Q: The target is an A-G-specific adenine glycosylase from Halobacteriales, or possibly one domain of it: MTIVDPRDRDGVLTTESREQIDGDAFADALESEPVRSGWVVVALTFDAAGRVLLIEEPWADGWLAPGGARKPGESLDAAVKREIGEETGVEATPVAPRAVDEFTFEHEGTGETVGWTLVCFEAIADDPEIDRDPSVDDEEITDIRWFDDLPENVFNPDWMVSAYEECVNGL

The starting minibinder is: MSFRKDELREILEELRESGSDNPDIRLAISFIESILSSDDYSSNQLMAFYYVIRSALKALRKEIKERK

The two are predicted to dock like this:
Amino acid sequence: MTIVDPRDRDGVLTTESREQIDGDAFADALESEPVRSGWVVVALTFDAAGRVLLIEEPWADGWLAPGGARKPGESLDAAVKREIGEETGVEATPVAPRAVDEFTFEHEGTGETVGWTLVCFEAIADDPEIDRDPSVDDEEITDIRWFDDLPENVFNPDWMVSAYEECVNGL
Amino acid sequence: MSFRKDELREILEELRESGSDNPDIRLAISFIESILSSDDYSSNQLMAFYYVIRSALKALRKEIKERK
């Protein structure tokens, strides 16, 4: 299955991030899930009332968009649908990519690089029913909620606000 | 504010105690140690560290289930 690069679309916000790491960490990064996948997807999912679906974890300060690494053989759309369903029980339909971050680990000794592309999709949910108990099924996800607007306490506020604005203004 | 360091210390201990040679787990240990010793990361770098830690926790939970 061929991955359609979201950066080929007009109106997609693109940013770059870089982290320099030592050689042992670089070797582990090369074999890590996000690097082996090459694609991490998240979604800002909206219901018919315009509410946005977010998750909370105890070790991350602030609300997050659900998501995760693409699996081998998946389209990006399929990865979004799967990750949202797994984490929240909501059936999401991806509409369009809205923001992309090119993330790179750099080997501090050689300058070699590996990384992944993080893509934020706008998605919609016809049925907003959250069908998962966050206190029982996944210790890492402790709450799932629909918000009328993006809350002030978001994990990565600079990027999250920008991605949210791309979704709202893209409508 | 990006990570809750007290929670990350608990996760770090759990990952270290696993004894795993899984690259996701090893990488997350390295990154949590870096986070705990510094707060000099951009917000975009913190999202990347988030996914590394997420992958490590998924791998750890899977290894625990398979040992039983």

Where do they meet?

A: The binder's N-terminal loop and helices 1 and 3 surround target W59, while helix 2 reaches target A25 and D28. Helix 3 lies across hydrophobic target residues, including V40, W116 and F155, bordered by acidic ones. All structures and binding outcomes here are computed, with no experiment behind them.

Q: Binder I11 touches target W59, while D24 meets target S32 and hydrogen-bonds to the E33 backbone. How does I11L/D24E compare with the starting design in predicted affinity?

A: It matches closely, so the start remains the incumbent, the best design so far and the basis of each mutant. L11 still touches W59 and E24 keeps the backbone bond, suggesting that these similar side chains do the same jobs.

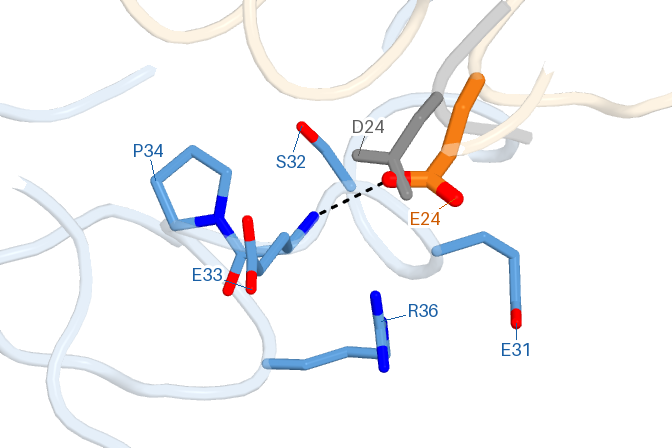
D24E is shown near target E31, S32 and E33, with the old side chain gray, the new one orange and target residues blue. Each close-up shows one of several predicted models, with close polar atoms joined by dashes; the text goes by what most predictions agree on, which may be fewer bonds.

Q: Binder I53 also leans on target W59. Is D24E/I53M predicted to be weaker or stronger?

A: Neither. E24 behaves as before, and M53 still reaches W59, probably supplying comparable hydrophobic surface.

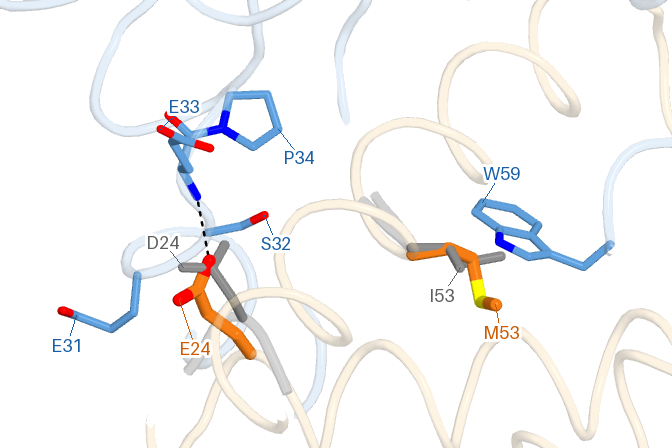
D24E and I53M appear with target S32, E33 and W59.

Q: Binder F3 rests against target W59 and F155, and Y41 grazes target E19. Predicted gain, loss or no change from F3W/Y41F?

A: No change. W3 has the same aromatic partners, so its larger ring seems to add little. F41 makes no lasting contact.

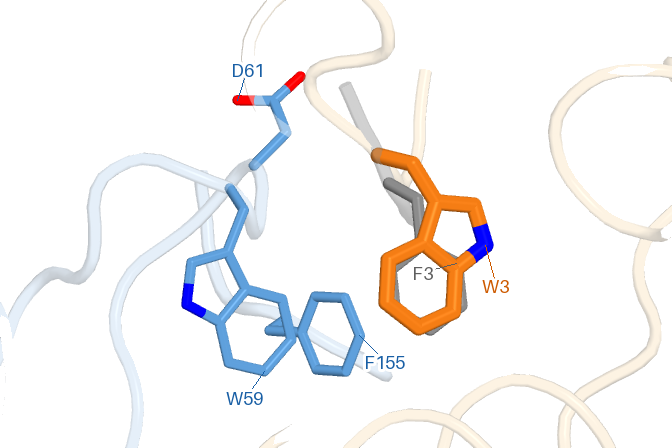
F3W is shown beside target W59, D61 and F155.

Q: Binder R26 forms a salt bridge with target D28, and N44 hydrogen-bonds to target S17. How does R26M/N44E compare with the incumbent?

A: Predicted affinity is about equal. Both interactions disappear, though E44 still touches S17. Neither seems essential, perhaps because water competes for such polar groups.

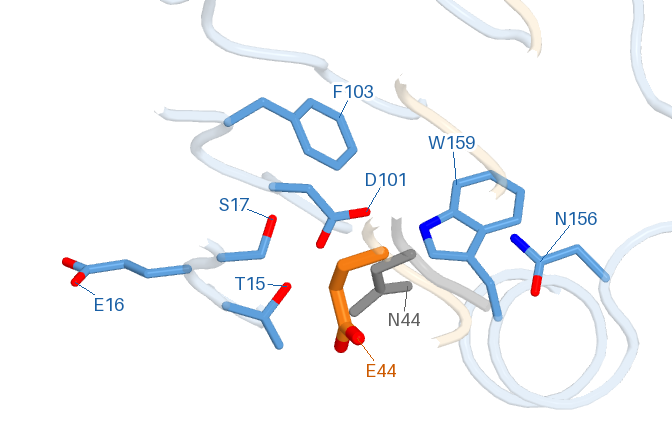
N44E is shown among target T15, S17, D101 and W159.

Q: Binder L8 contacts target W59, and P23 sits against target D28 and E31. Weaker or stronger with L8R/P23V?

A: Weaker, by prediction. R8 touches W59 and bonds to its backbone, but binder R4 and L57 stop packing against that tryptophan. V23 keeps the proline's partners. Arginine may disturb the hydrophobic cluster, or losing proline may loosen the start of helix 2; this mutant cannot separate the two.

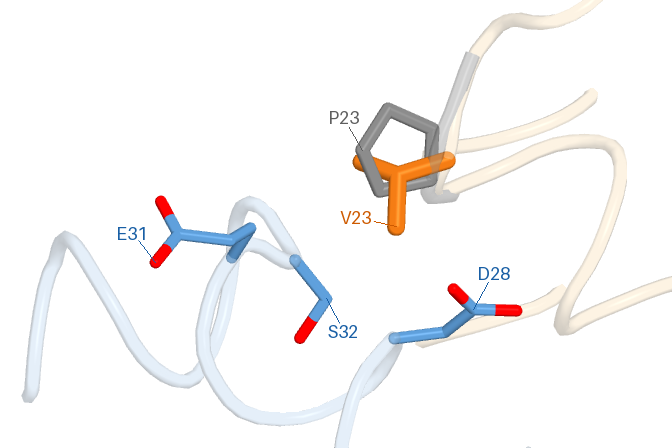
P23V appears beside target D28, E31 and S32.

Q: Binder Y50 hydrogen-bonds to target E57 and nestles among target W59, A60, L64 and F155. Gain, loss or no change from Y50F/I53V, which also shortens a side chain touching W59?

A: No predicted change. F50 loses the hydrogen bond but keeps the ring's contacts, and V53 still meets W59. The hydroxyl appears dispensable.

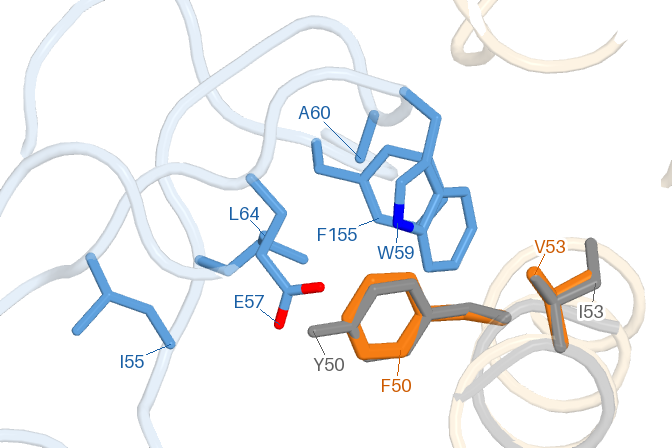
Y50F and I53V are shown with target E57, W59, L64 and F155.

Q: Binder F31 lies against target I21 and F105, and P23 against target D28 and E31. How does P23L/F31Y compare?

A: It falls short of the incumbent in predicted affinity. L23 loses D28, while Y31 keeps its partners and adds target E19. Both mutants replacing P23 fare worse, which hints that proline matters, although a hydroxyl beside hydrophobic residues could also be costly.

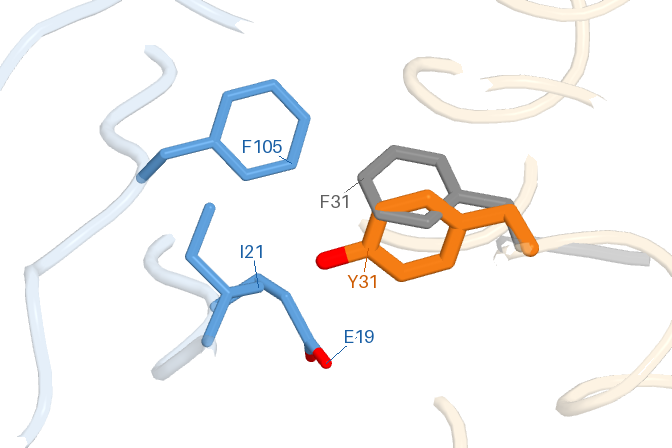
F31Y is shown against target E19, I21 and F105.

Q: Binder Y51 covers target V40 and L118, while D24 and Y50 hydrogen-bond to target E33 and E57, respectively. Is D24T/Y50F/Y51L expected to be weaker or stronger?

A: Neither. T24 retains the backbone bond, F50 loses E57 but keeps its hydrophobic neighbours, and L51 meets target V40 and W116. Binder M47 picks up L118, which may offset the missing ring.

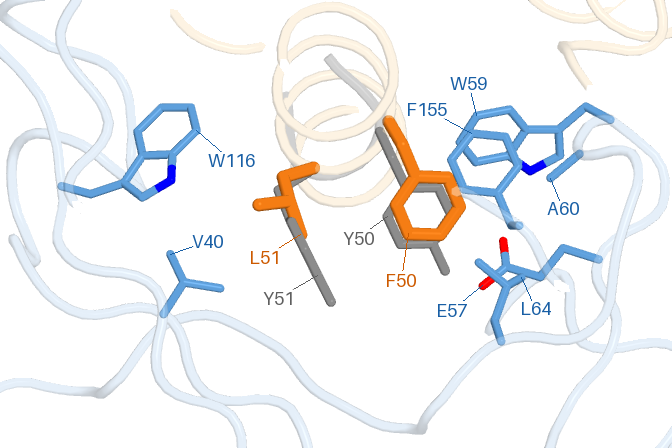
Y50F and Y51L appear with target V40, W59, W116 and F155.

Q: Binder R4 forms a salt bridge with target D61 and a backbone hydrogen bond with target W59, which binder L57 also touches. Gain, loss or no change from R4M/L57W?

A: No change in modelled binding. M4 gives up the salt bridge but keeps the backbone bond and adds target P58, which may compensate. W57 leaves W59 for target E140.

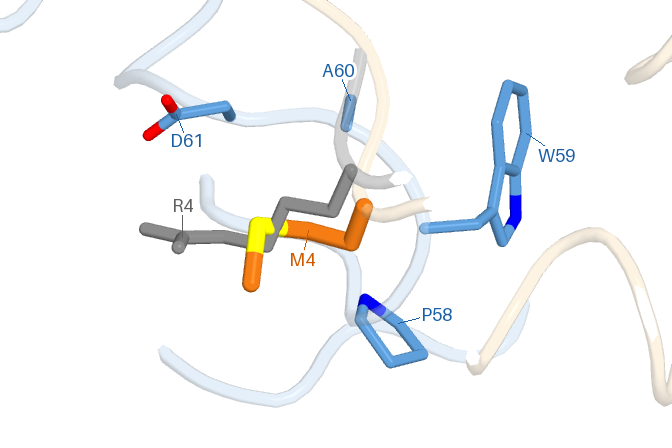
R4M appears alongside target P58, W59 and D61.

Q: Binder S2 pairs backbones with target D61, S43 hydrogen-bonds to target N156, and L57 touches target W59. How does S2F/S43R/L57I compare?

A: It is predicted to match the incumbent closely. F2 keeps the backbone bond and reaches target P157, R43 trades N156 for a salt bridge with target D158, and I57 stays on W59. Gains and losses may cancel.

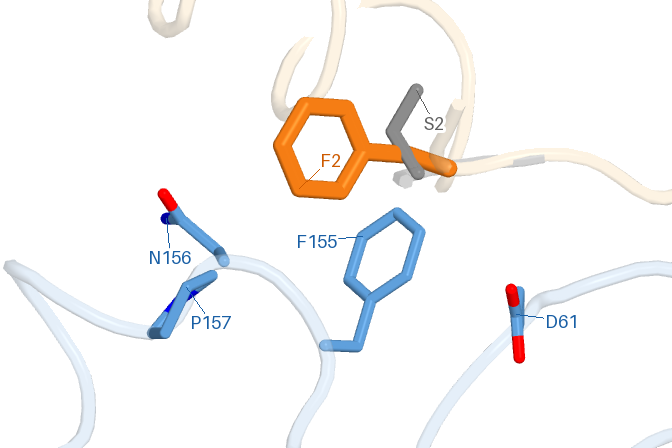
S2F is shown near target D61, F155 and P157.

Q: Binder M1 only brushes target D61, S2 bonds to its backbone, and S34 has no stable partner. Weaker or stronger with M1S/S2G/S34K?

A: Stronger, by prediction, so this becomes the incumbent. S1 hydrogen-bonds to D61 and touches target P157, while G2 pairs with the backbones of target D61 and F155. On helix 2, K34 forms a salt bridge with target E19 and bonds to the target Q20 backbone. Smaller residues may let the terminus settle closer, and lysine suits an acidic neighbour, but no substitution can be credited alone.

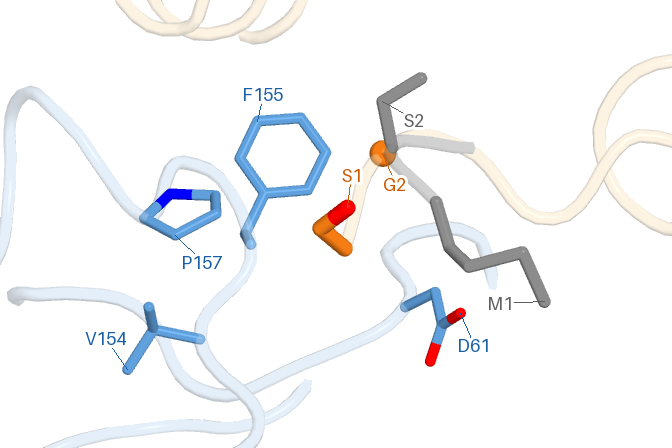
M1S and S2G are shown with target D61, F155 and P157.

Q: On helix 2, binder S30 skims target A25, and F31 now contacts target E19, I21 and F105. Gain, loss or no change from S30Y/F31I?

A: A predicted gain, and both substitutions carry forward. Y30 spreads over target I21, D22 and A25 and hydrogen-bonds to the D22 backbone. I31 retains only F105, which binder V52 now also touches. Tyrosine probably covers surface that serine cannot reach, with the smaller neighbour perhaps making room, though their contributions remain unseparated.

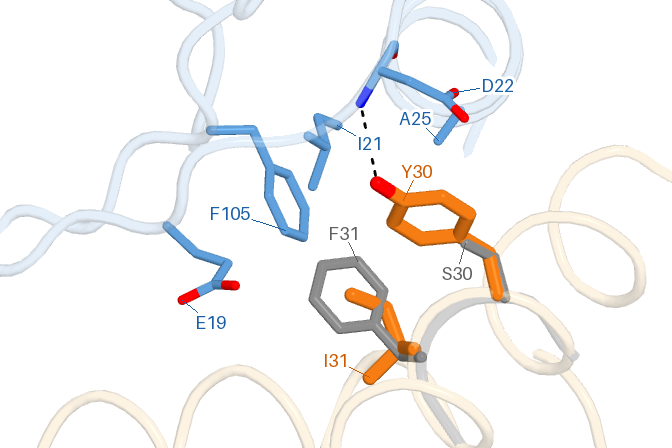
S30Y and F31I appear against target I21, D22, A25 and F105.

Q: Binder R26 still pairs with target D28, Y41 grazes target E19, and V52 meets target F105. How does R26I/Y41W/V52I compare with the new incumbent?

A: Computed affinity is similar, so the incumbent stays. I26 touches D28 without a salt bridge, W41 rests on E19, and I52 adds target W116. The extra packing may merely balance the lost charge pair.

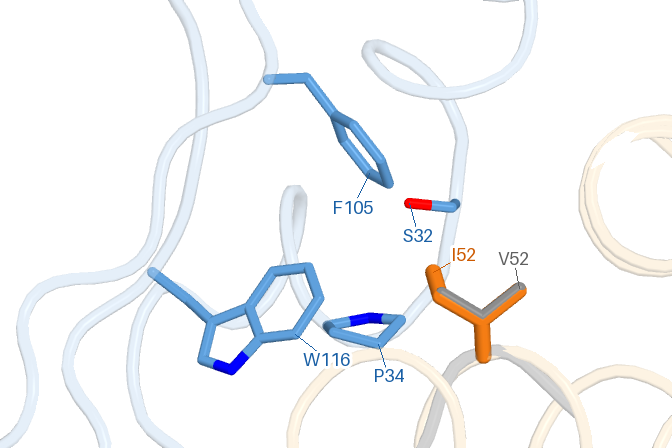
V52I is shown near target F105 and W116.

Q: Binder R54 touches target W59, bonds to the target G67 backbone and forms salt bridges with target E83, E87 and E139. Binder N44 now hydrogen-bonds to target T15 and D101, and Y41 remains marginal. Weaker or stronger with Y41F/N44Q/R54K?

A: Neither, in the prediction. K54 loses W59 and E83 but keeps G67, E87 and E139, suggesting that either positive side chain serves this acidic pocket. Q44 packs without those hydrogen bonds, and F41 hardly reaches target E19.

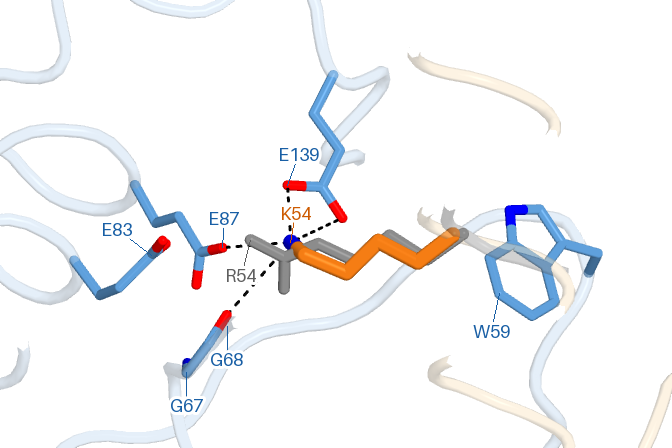
R54K appears among target G67, E83, E87 and E139.

Q: Binder S43 now bonds to the backbones of target N156 and W159, while Y51 contacts target V40, V42, G67, G68 and L118. Gain, loss or no change from S43E/Y51I?

A: No change is expected. E43 bonds to the backbones of target D158 and W159, but its charge sits near D158, possibly cancelling any benefit. I51 meets target P34, V40, W116 and L118, again suggesting that an aliphatic side chain can replace this ring.

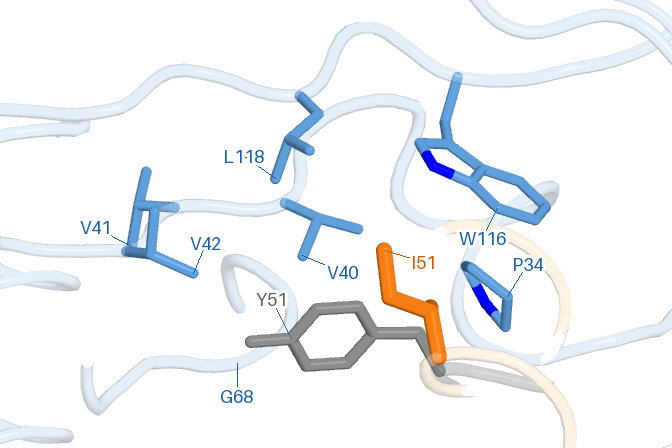
Y51I is shown with target P34, V40, W116 and L118.

Q: Binder F3 lies against target W59 and F155, R26 pairs with target D28, and I31 touches target F105. How does F3L/R26N/I31V compare?

A: Predicted affinity is about level. L3 keeps both aromatic partners and adds target A60, N26 loses the salt bridge, and V31 scarcely reaches F105. Two N-terminal backbone bonds disappear, perhaps balanced by new hydrogen bonds from binder Y41 and N44.

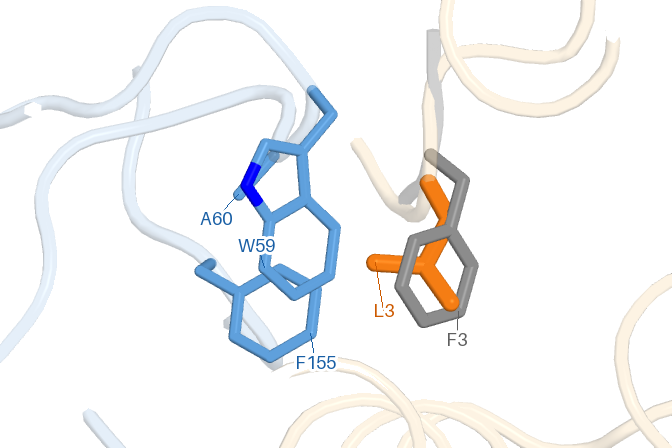
F3L appears beside target W59, A60 and F155.

Q: Which design is best overall?

A: The one carrying M1S/S2G/S30Y/F31I/S34K. Its interface is confidently modelled, and its predicted binding is far better than the start's. Its sequence is: SGFRKDELREILEELRESGSDNPDIRLAIYIIEKILSSDDYSSNQLMAFYYVIRSALKALRKEIKERK

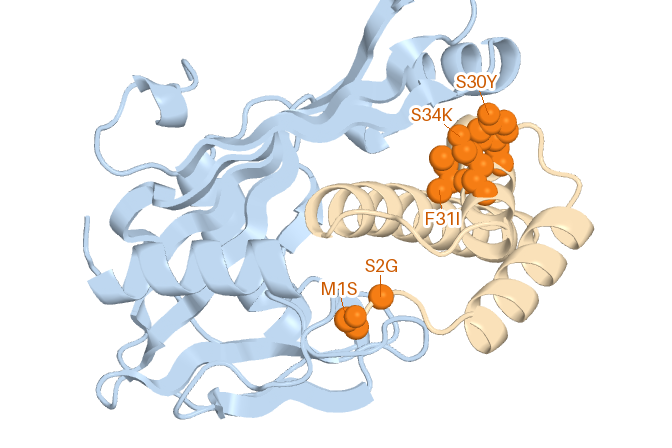
The final complex has the target in pale blue and the binder in pale orange, with side chains that differ from the start as orange spheres.

Q: What does this target want from a binder?

A: The predictions favor small residues at binder positions 1 and 2, pairing backbones with target D61 and F155, together with K34 facing target E19. They also favor Y30 over target I21 and A25, beside a modest aliphatic residue at 31.

Hydrophobic binder residues at 3, 8, 11, 50, 53 and 57 surround target W59. Either tyrosine or phenylalanine serves at 50, and 51 accepts tyrosine, leucine or isoleucine against target V40. Arginine or lysine at 54 suits the acidic pocket, whereas the salt bridges from 4 and 26 appear optional.

The combinations to avoid are L8R/P23V and P23L/F31Y. Since neither isolates a cause, the cautious reading of the predictions is to keep P23, keep charge off position 8 and avoid tyrosine at 31.